The binder covers a patch of a transposase from Thermoprotei made up of an exposed β-strand edge, a neighbouring helix, and further strands that present tryptophans and lysines.

Target sequence: MSKVRIIDGYRRILAVQREYVEELKEYNNLVKKFGFYLKPTHVVSVKGKKYIYHGRYWWKITYVREHGKTKVKWKYVGKDVPRGLPQPPRNPLKGLNYMREGNDVILNLDSFSKFKHIFYGLKLVIKE

Starting minibinder, 72 residues: MKFFTENFPENAVQQTGDYIMLSGKTEDYQLEFDKKKNRWLVRVFVKDTLPTYSRYVKNEEEFLEFIKEVKQ

At the outset, the binder's fifth strand pairs with target residues Thr41 to Ser45, while its third and fourth strands reach the target's tryptophans. All the structures and binding outcomes we follow are computational estimates, and none has been measured. Each trial changes the current lead, the best binder so far, and is compared with it.

## Trial 1: Position 51

We change Pro51 to Ile, and predicted binding is much weaker. The fifth-strand proline rests against target Thr41, whereas the variant cannot be placed reliably. Isoleucine usually suits strands, and the contacts leave this result unexplained.

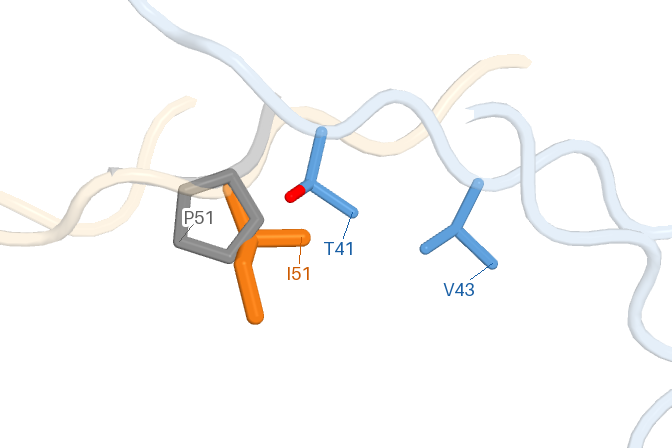
Pro51 to Ile near target Thr41 and Val43, with the old side chain gray, the new one orange and target residues blue. Dashes in these pictures mark polar contacts in a single prediction; only those that persist from model to model count as bonds in the text.

## Trial 2: Across the sheet

With Ala12 to Val, Asp28 to Leu, Phe45 to Tyr and Arg55 to Lys, predicted affinity falls steeply. No dependable complex emerges. Leucine cannot reproduce the aspartate's side-chain hydrogen bond to target Trp74, but we cannot single out that change.

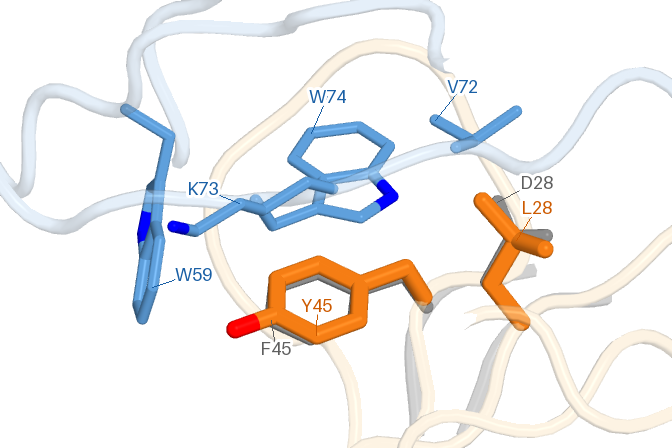
Asp28 to Leu and Phe45 to Tyr, laid onto the earlier pose, near target Trp59 and Trp74.

## Trial 3: Strands three to five

Next come Asp28 to Phe, Arg43 to Trp, Pro51 to Ile and Arg55 to Ser. The modelled interface improves, and all four enter the current lead.

On the fourth strand, Arg43 only grazed target Trp59, while the broad tryptophan ring lies against target His42, Trp59 and Tyr76. Phe28 gives up the aspartate's hydrogen bond and rests on target Lys73 and Trp74. Ile51, harmful alone earlier, meets target Val43, and Ser55 hydrogen-bonds to the backbone of target Ser45. This trial alone cannot divide the credit.

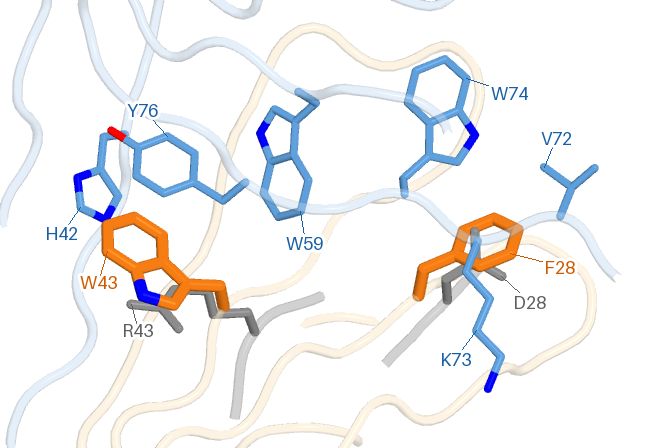
Asp28 to Phe and Arg43 to Trp among target His42, Trp59, Trp74 and Tyr76.

## Trial 4: Position 23

Changing Ser23 to Ile is expected to reduce affinity. This second-strand serine lightly brushes target Lys73, and isoleucine finds no lasting partner. Contacts rearrange elsewhere, so its bulk may disturb the fit.

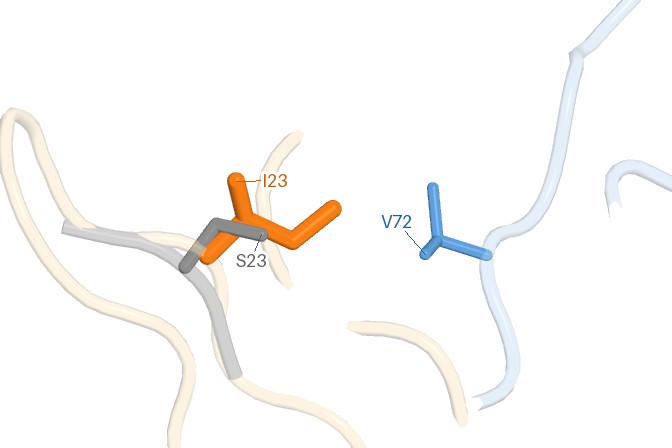
Ser23 to Ile near target Val72, with the old binder laid onto the new pose.

## Trial 5: Position 50

When we change Leu50 to Ala, predicted affinity decreases sharply. Leucine reaches from the fifth strand to target Val21, Leu24 and Pro40. Alanine gains a backbone hydrogen bond with target Thr41 but loses Leu24, suggesting that this hydrophobic patch needs a longer side chain.

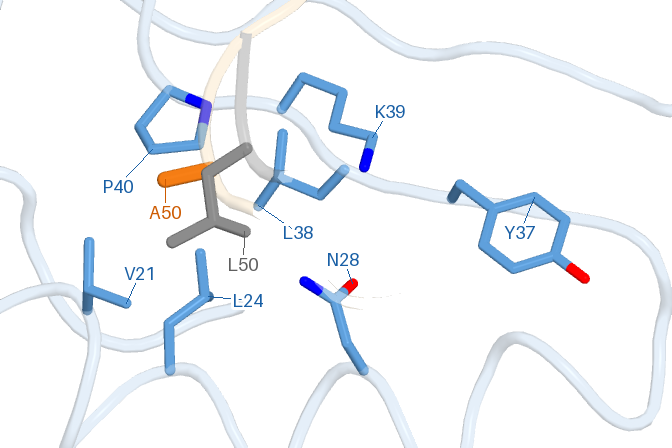
Leu50 to Ala beside target Val21, Leu24 and Pro40.

## Trial 6: A loop and the fifth strand

Together, Glu10 to Asp, Tyr53 to Leu, Ser54 to Ala and Ser55 to Ile make predicted binding far weaker. The variant's placement is uncertain. It lacks the serine hydroxyls that bonded to target His42 and the Ser45 backbone, and the ring that covered target Val43. Any of these losses could matter.

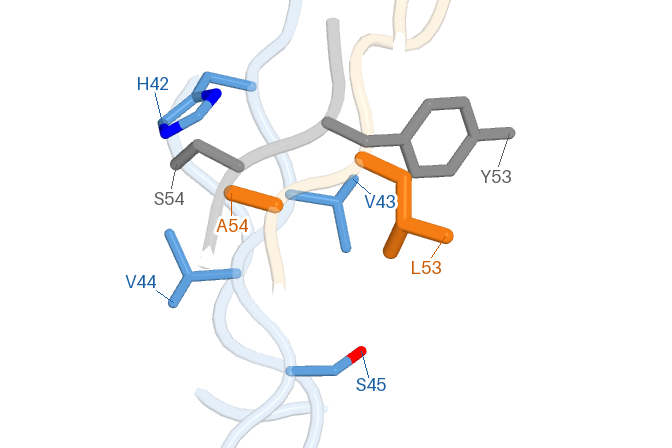
Ser54 to Ala and Tyr53 to Leu along target His42 to Ser45.

## Trial 7: Positions 12, 48, 50 and 55

The changes are Ala12 to Ser, Asp48 to Pro, Leu50 to Ile and Ser55 to Ala, and the modelled interface deteriorates. Isoleucine keeps leucine's hydrophobic partners. The cost may lie in losing the loop aspartate's salt bridge to target Lys32 and the serine's hydrogen bond to target Ser45.

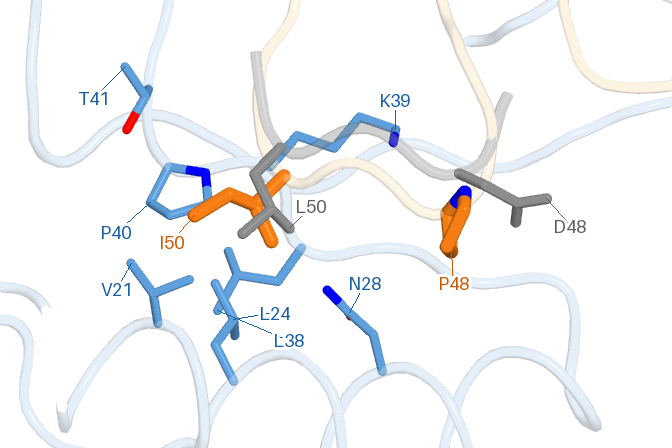
Leu50 to Ile and Asp48 to Pro near target Val21, Leu24 and Pro40.

## Trial 8: Sheet and helix

Combining Ala12 to Glu, Trp43 to Met, Phe45 to Arg and Phe66 to Leu is expected to reduce affinity greatly. The binder finds no convincing position. Both rings that met target Trp59 are gone, and arginine would bring positive charge near target Lys39. Either is a plausible cause.

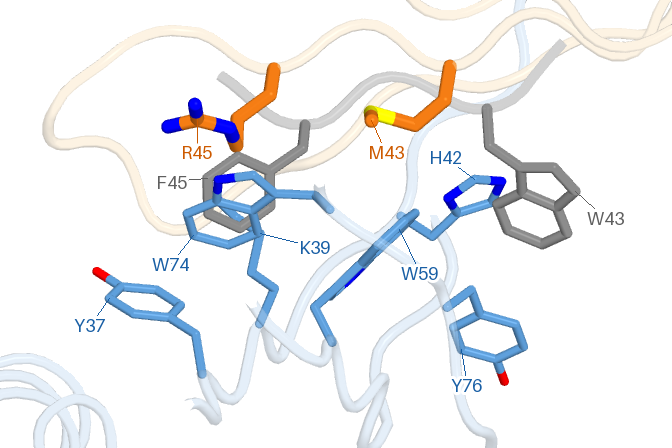
Phe45 to Arg and Trp43 to Met around target Lys39, His42 and Trp59.

## Trial 9: Hydrophobic exchanges

After Met21 to Ile, Phe45 to Leu, Leu50 to Phe and Ile51 to Ala, predicted affinity falls a long way. The old side chains contacted target Lys73, Trp59, Leu24 and Val43, among others, but the new complex is too uncertain to read. All four replacements are hydrophobic, so shape probably matters too.

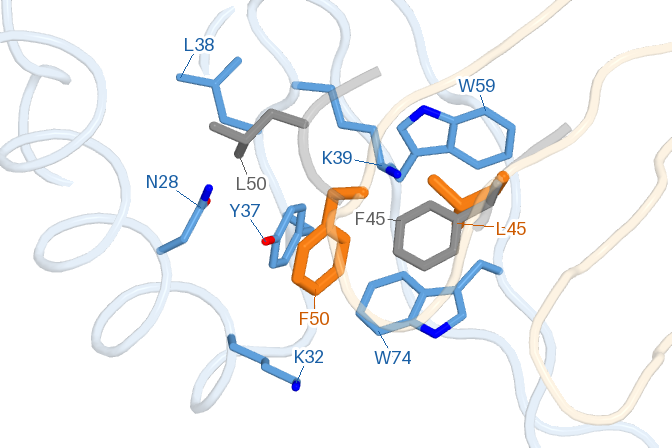
Leu50 to Phe and Phe45 to Leu, laid onto the earlier pose, near target Tyr37, Lys39 and Trp59.

## Trial 10: Position 43

We return Trp43 to Arg, and predicted binding is weaker. Packing against target His42, Trp59 and Tyr76 dwindles to a glancing contact with Trp59. This isolates one change from trial 3 and supports a contribution from the tryptophan itself.

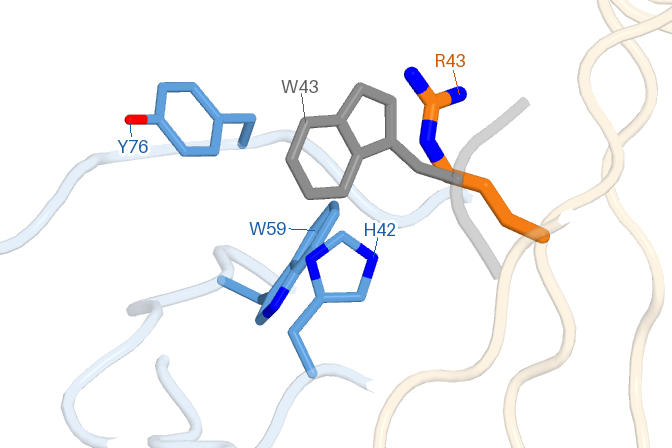
Trp43 to Arg beside target His42, Trp59 and Tyr76.

## Trial 11: Position 30

With Gln30 to Met, predicted affinity decreases. This third-strand glutamine hydrogen-bonds to the backbone of target Tyr76. Methionine, similar in length but lacking the amide, merely skims target Trp59, so the polar tip appears useful.

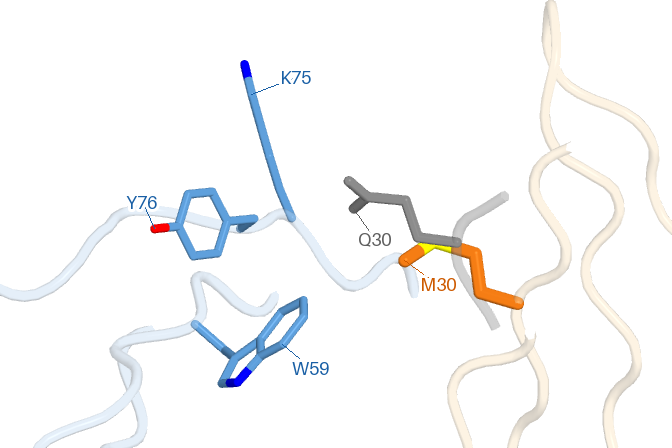
Gln30 to Met near target Trp59, Lys75 and Tyr76.

## Trial 12: Rings and a charge

Now we combine Asn11 to Phe, Ala12 to Glu, Phe45 to Trp and Leu50 to Tyr. Predicted affinity falls. Glu12 forms a salt bridge with target Lys71 but approaches the like-charged target Glu66. Trp45 loses contact with target Tyr37, Tyr50 keeps leucine's partners, and Phe11 has no consistent partner. Repulsion or poorer ring fit may contribute.

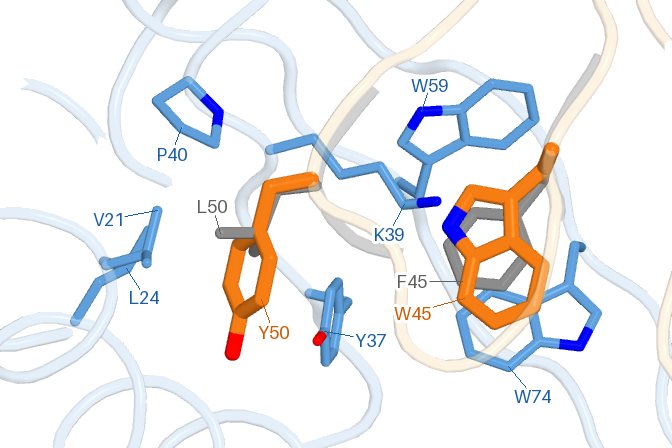
Leu50 to Tyr and Phe45 to Trp with target Leu24, Tyr37, Trp59 and Trp74.

## Trial 13: Position 45

On changing Phe45 to Tyr alone, predicted affinity rises, and this becomes the current lead. Both rings nestle among target Tyr37, Lys39, Trp59 and Trp74. A hydroxyl may suit these partly polar surroundings, though no new contact explains the gain.

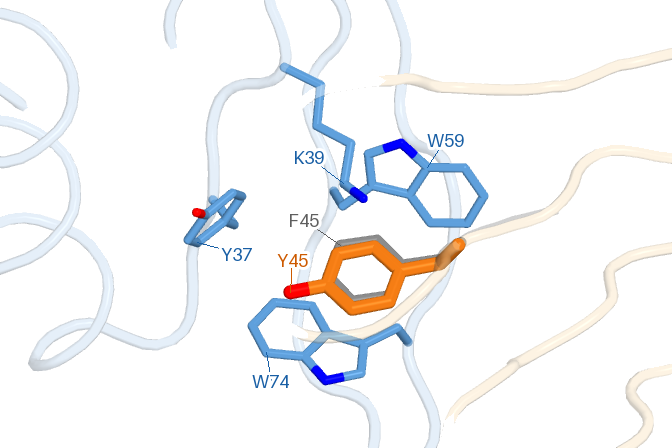
Phe45 to Tyr among target Tyr37, Lys39, Trp59 and Trp74.

## Trial 14: Loops and central strands

With Asn11 to Phe, Phe28 to Asp, Tyr45 to Phe and Asp48 to Glu, predicted binding is stronger, and all four are carried forward.

Asp28 regains its hydrogen bond to target Trp74. Position 11 loses a backbone hydrogen bond to target Lys71, Phe45 lets go of target Tyr37, and Glu48 only brushes the target's helix. The binder also shifts, bringing its Gln14 against target Lys71 and its Tyr19 against target Val72 and Lys73. Since tyrosine won the isolated comparison at position 45, the gain may reflect this new seating.

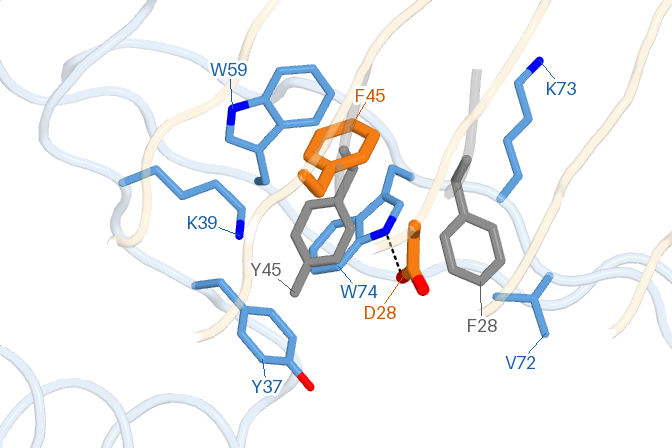
Tyr45 to Phe and Phe28 to Asp near target Lys39, Trp59 and Trp74.

## Trial 15: Positions 32, 52, 55 and 66

We try Glu32 to Arg, Thr52 to Ser, Ser55 to Gly and Phe66 to Val, and the modelled interface deteriorates markedly. Reversing the charge removes a salt bridge to target Lys73. Ser52 preserves strand pairing but loses packing against target Lys39, while Gly55 and Val66 both disengage from target Ser45. These losses may add up.

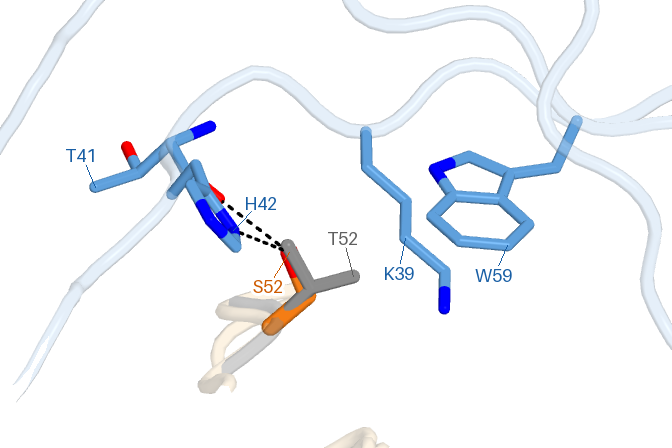
Thr52 to Ser beside target Lys39, Thr41 and His42.

## Trial 16: Positions 30, 43, 45 and 54

Making Gln30 to Glu, Trp43 to Arg, Phe45 to Tyr and Ser54 to Thr together is expected to reduce affinity severely. Glu30 loses the glutamine's bond to the target Trp74 backbone, perhaps because a carboxylate cannot donate hydrogen bonds. Positions 43 and 54 both lose target His42. Tyr45 bonds to target Tyr37 but leaves both target tryptophans, so its earlier benefit may depend on context.

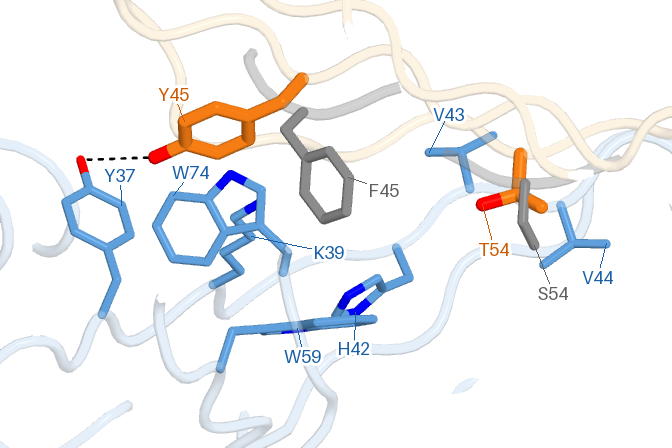
Ser54 to Thr and Phe45 to Tyr with target Tyr37, His42 and Trp59.

## Trial 17: Strands and the second helix

Under Gln30 to Met, Ser55 to Arg, Phe63 to Ala and Leu64 to Ala, predicted affinity decreases substantially. Met30 lies against both target tryptophans, but positions 30 and 55 lose their hydrogen bonds to the target backbone. Helix positions 63 and 64 have no persistent target contact before or after, though trimming them may loosen the binder's fold.

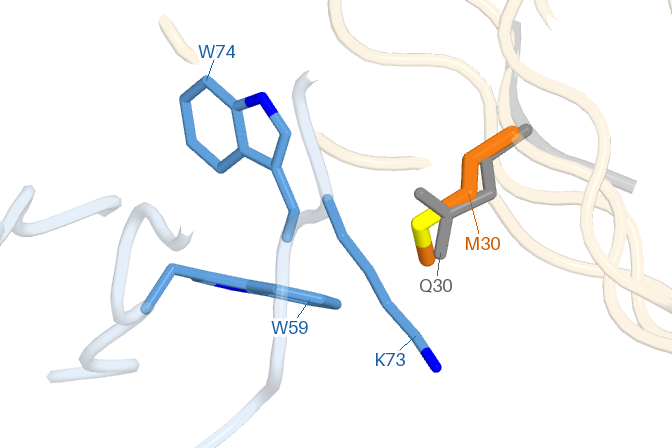
Gln30 to Met near target Trp59, Lys73 and Trp74.

## What this target wants

The best design comes from trial 14, with far stronger predicted binding than the start and a confidently modelled interface. It carries Asn11 to Phe, Arg43 to Trp, Asp48 to Glu, Pro51 to Ile and Arg55 to Ser.

Final sequence: MKFFTENFPEFAVQQTGDYIMLSGKTEDYQLEFDKKKNRWLVWVFVKETLITYSSYVKNEEEFLEFIKEVKQ

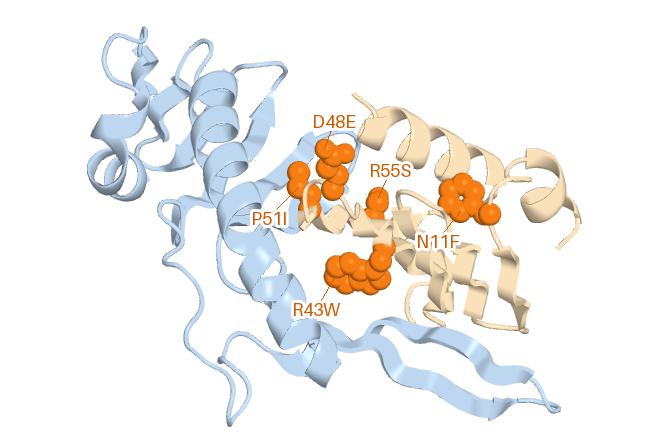
The final complex, with the target pale blue, the binder pale orange and side chains that differ from the start as orange spheres.

The predictions favor a binder strand paired with target Thr41 to Ser45, carrying small hydroxyl side chains: Thr52, Ser54 and Ser55. Beside it, they favor leucine at 50 for target Val21, Leu24 and Pro40, and tryptophan at 43 for target His42 and Trp59. Position 45 suits phenylalanine or tyrosine, depending on its neighbours. Polar residues complete the modelled interface, with binder Asp28 and Gln30 hydrogen-bonding to target Trp74 and binder Glu32 pairing with target Lys73.

The single changes argue against alanine at 50, arginine at 43, methionine at 30 and isoleucine at 23, and against isoleucine at 51 in the unaltered starting design. Less certainly, because those changes came in groups, the predictions disfavor removing the ring at 45, reversing the charge at 32, stripping the strand's hydroxyls or trimming the helix's large hydrophobic side chains.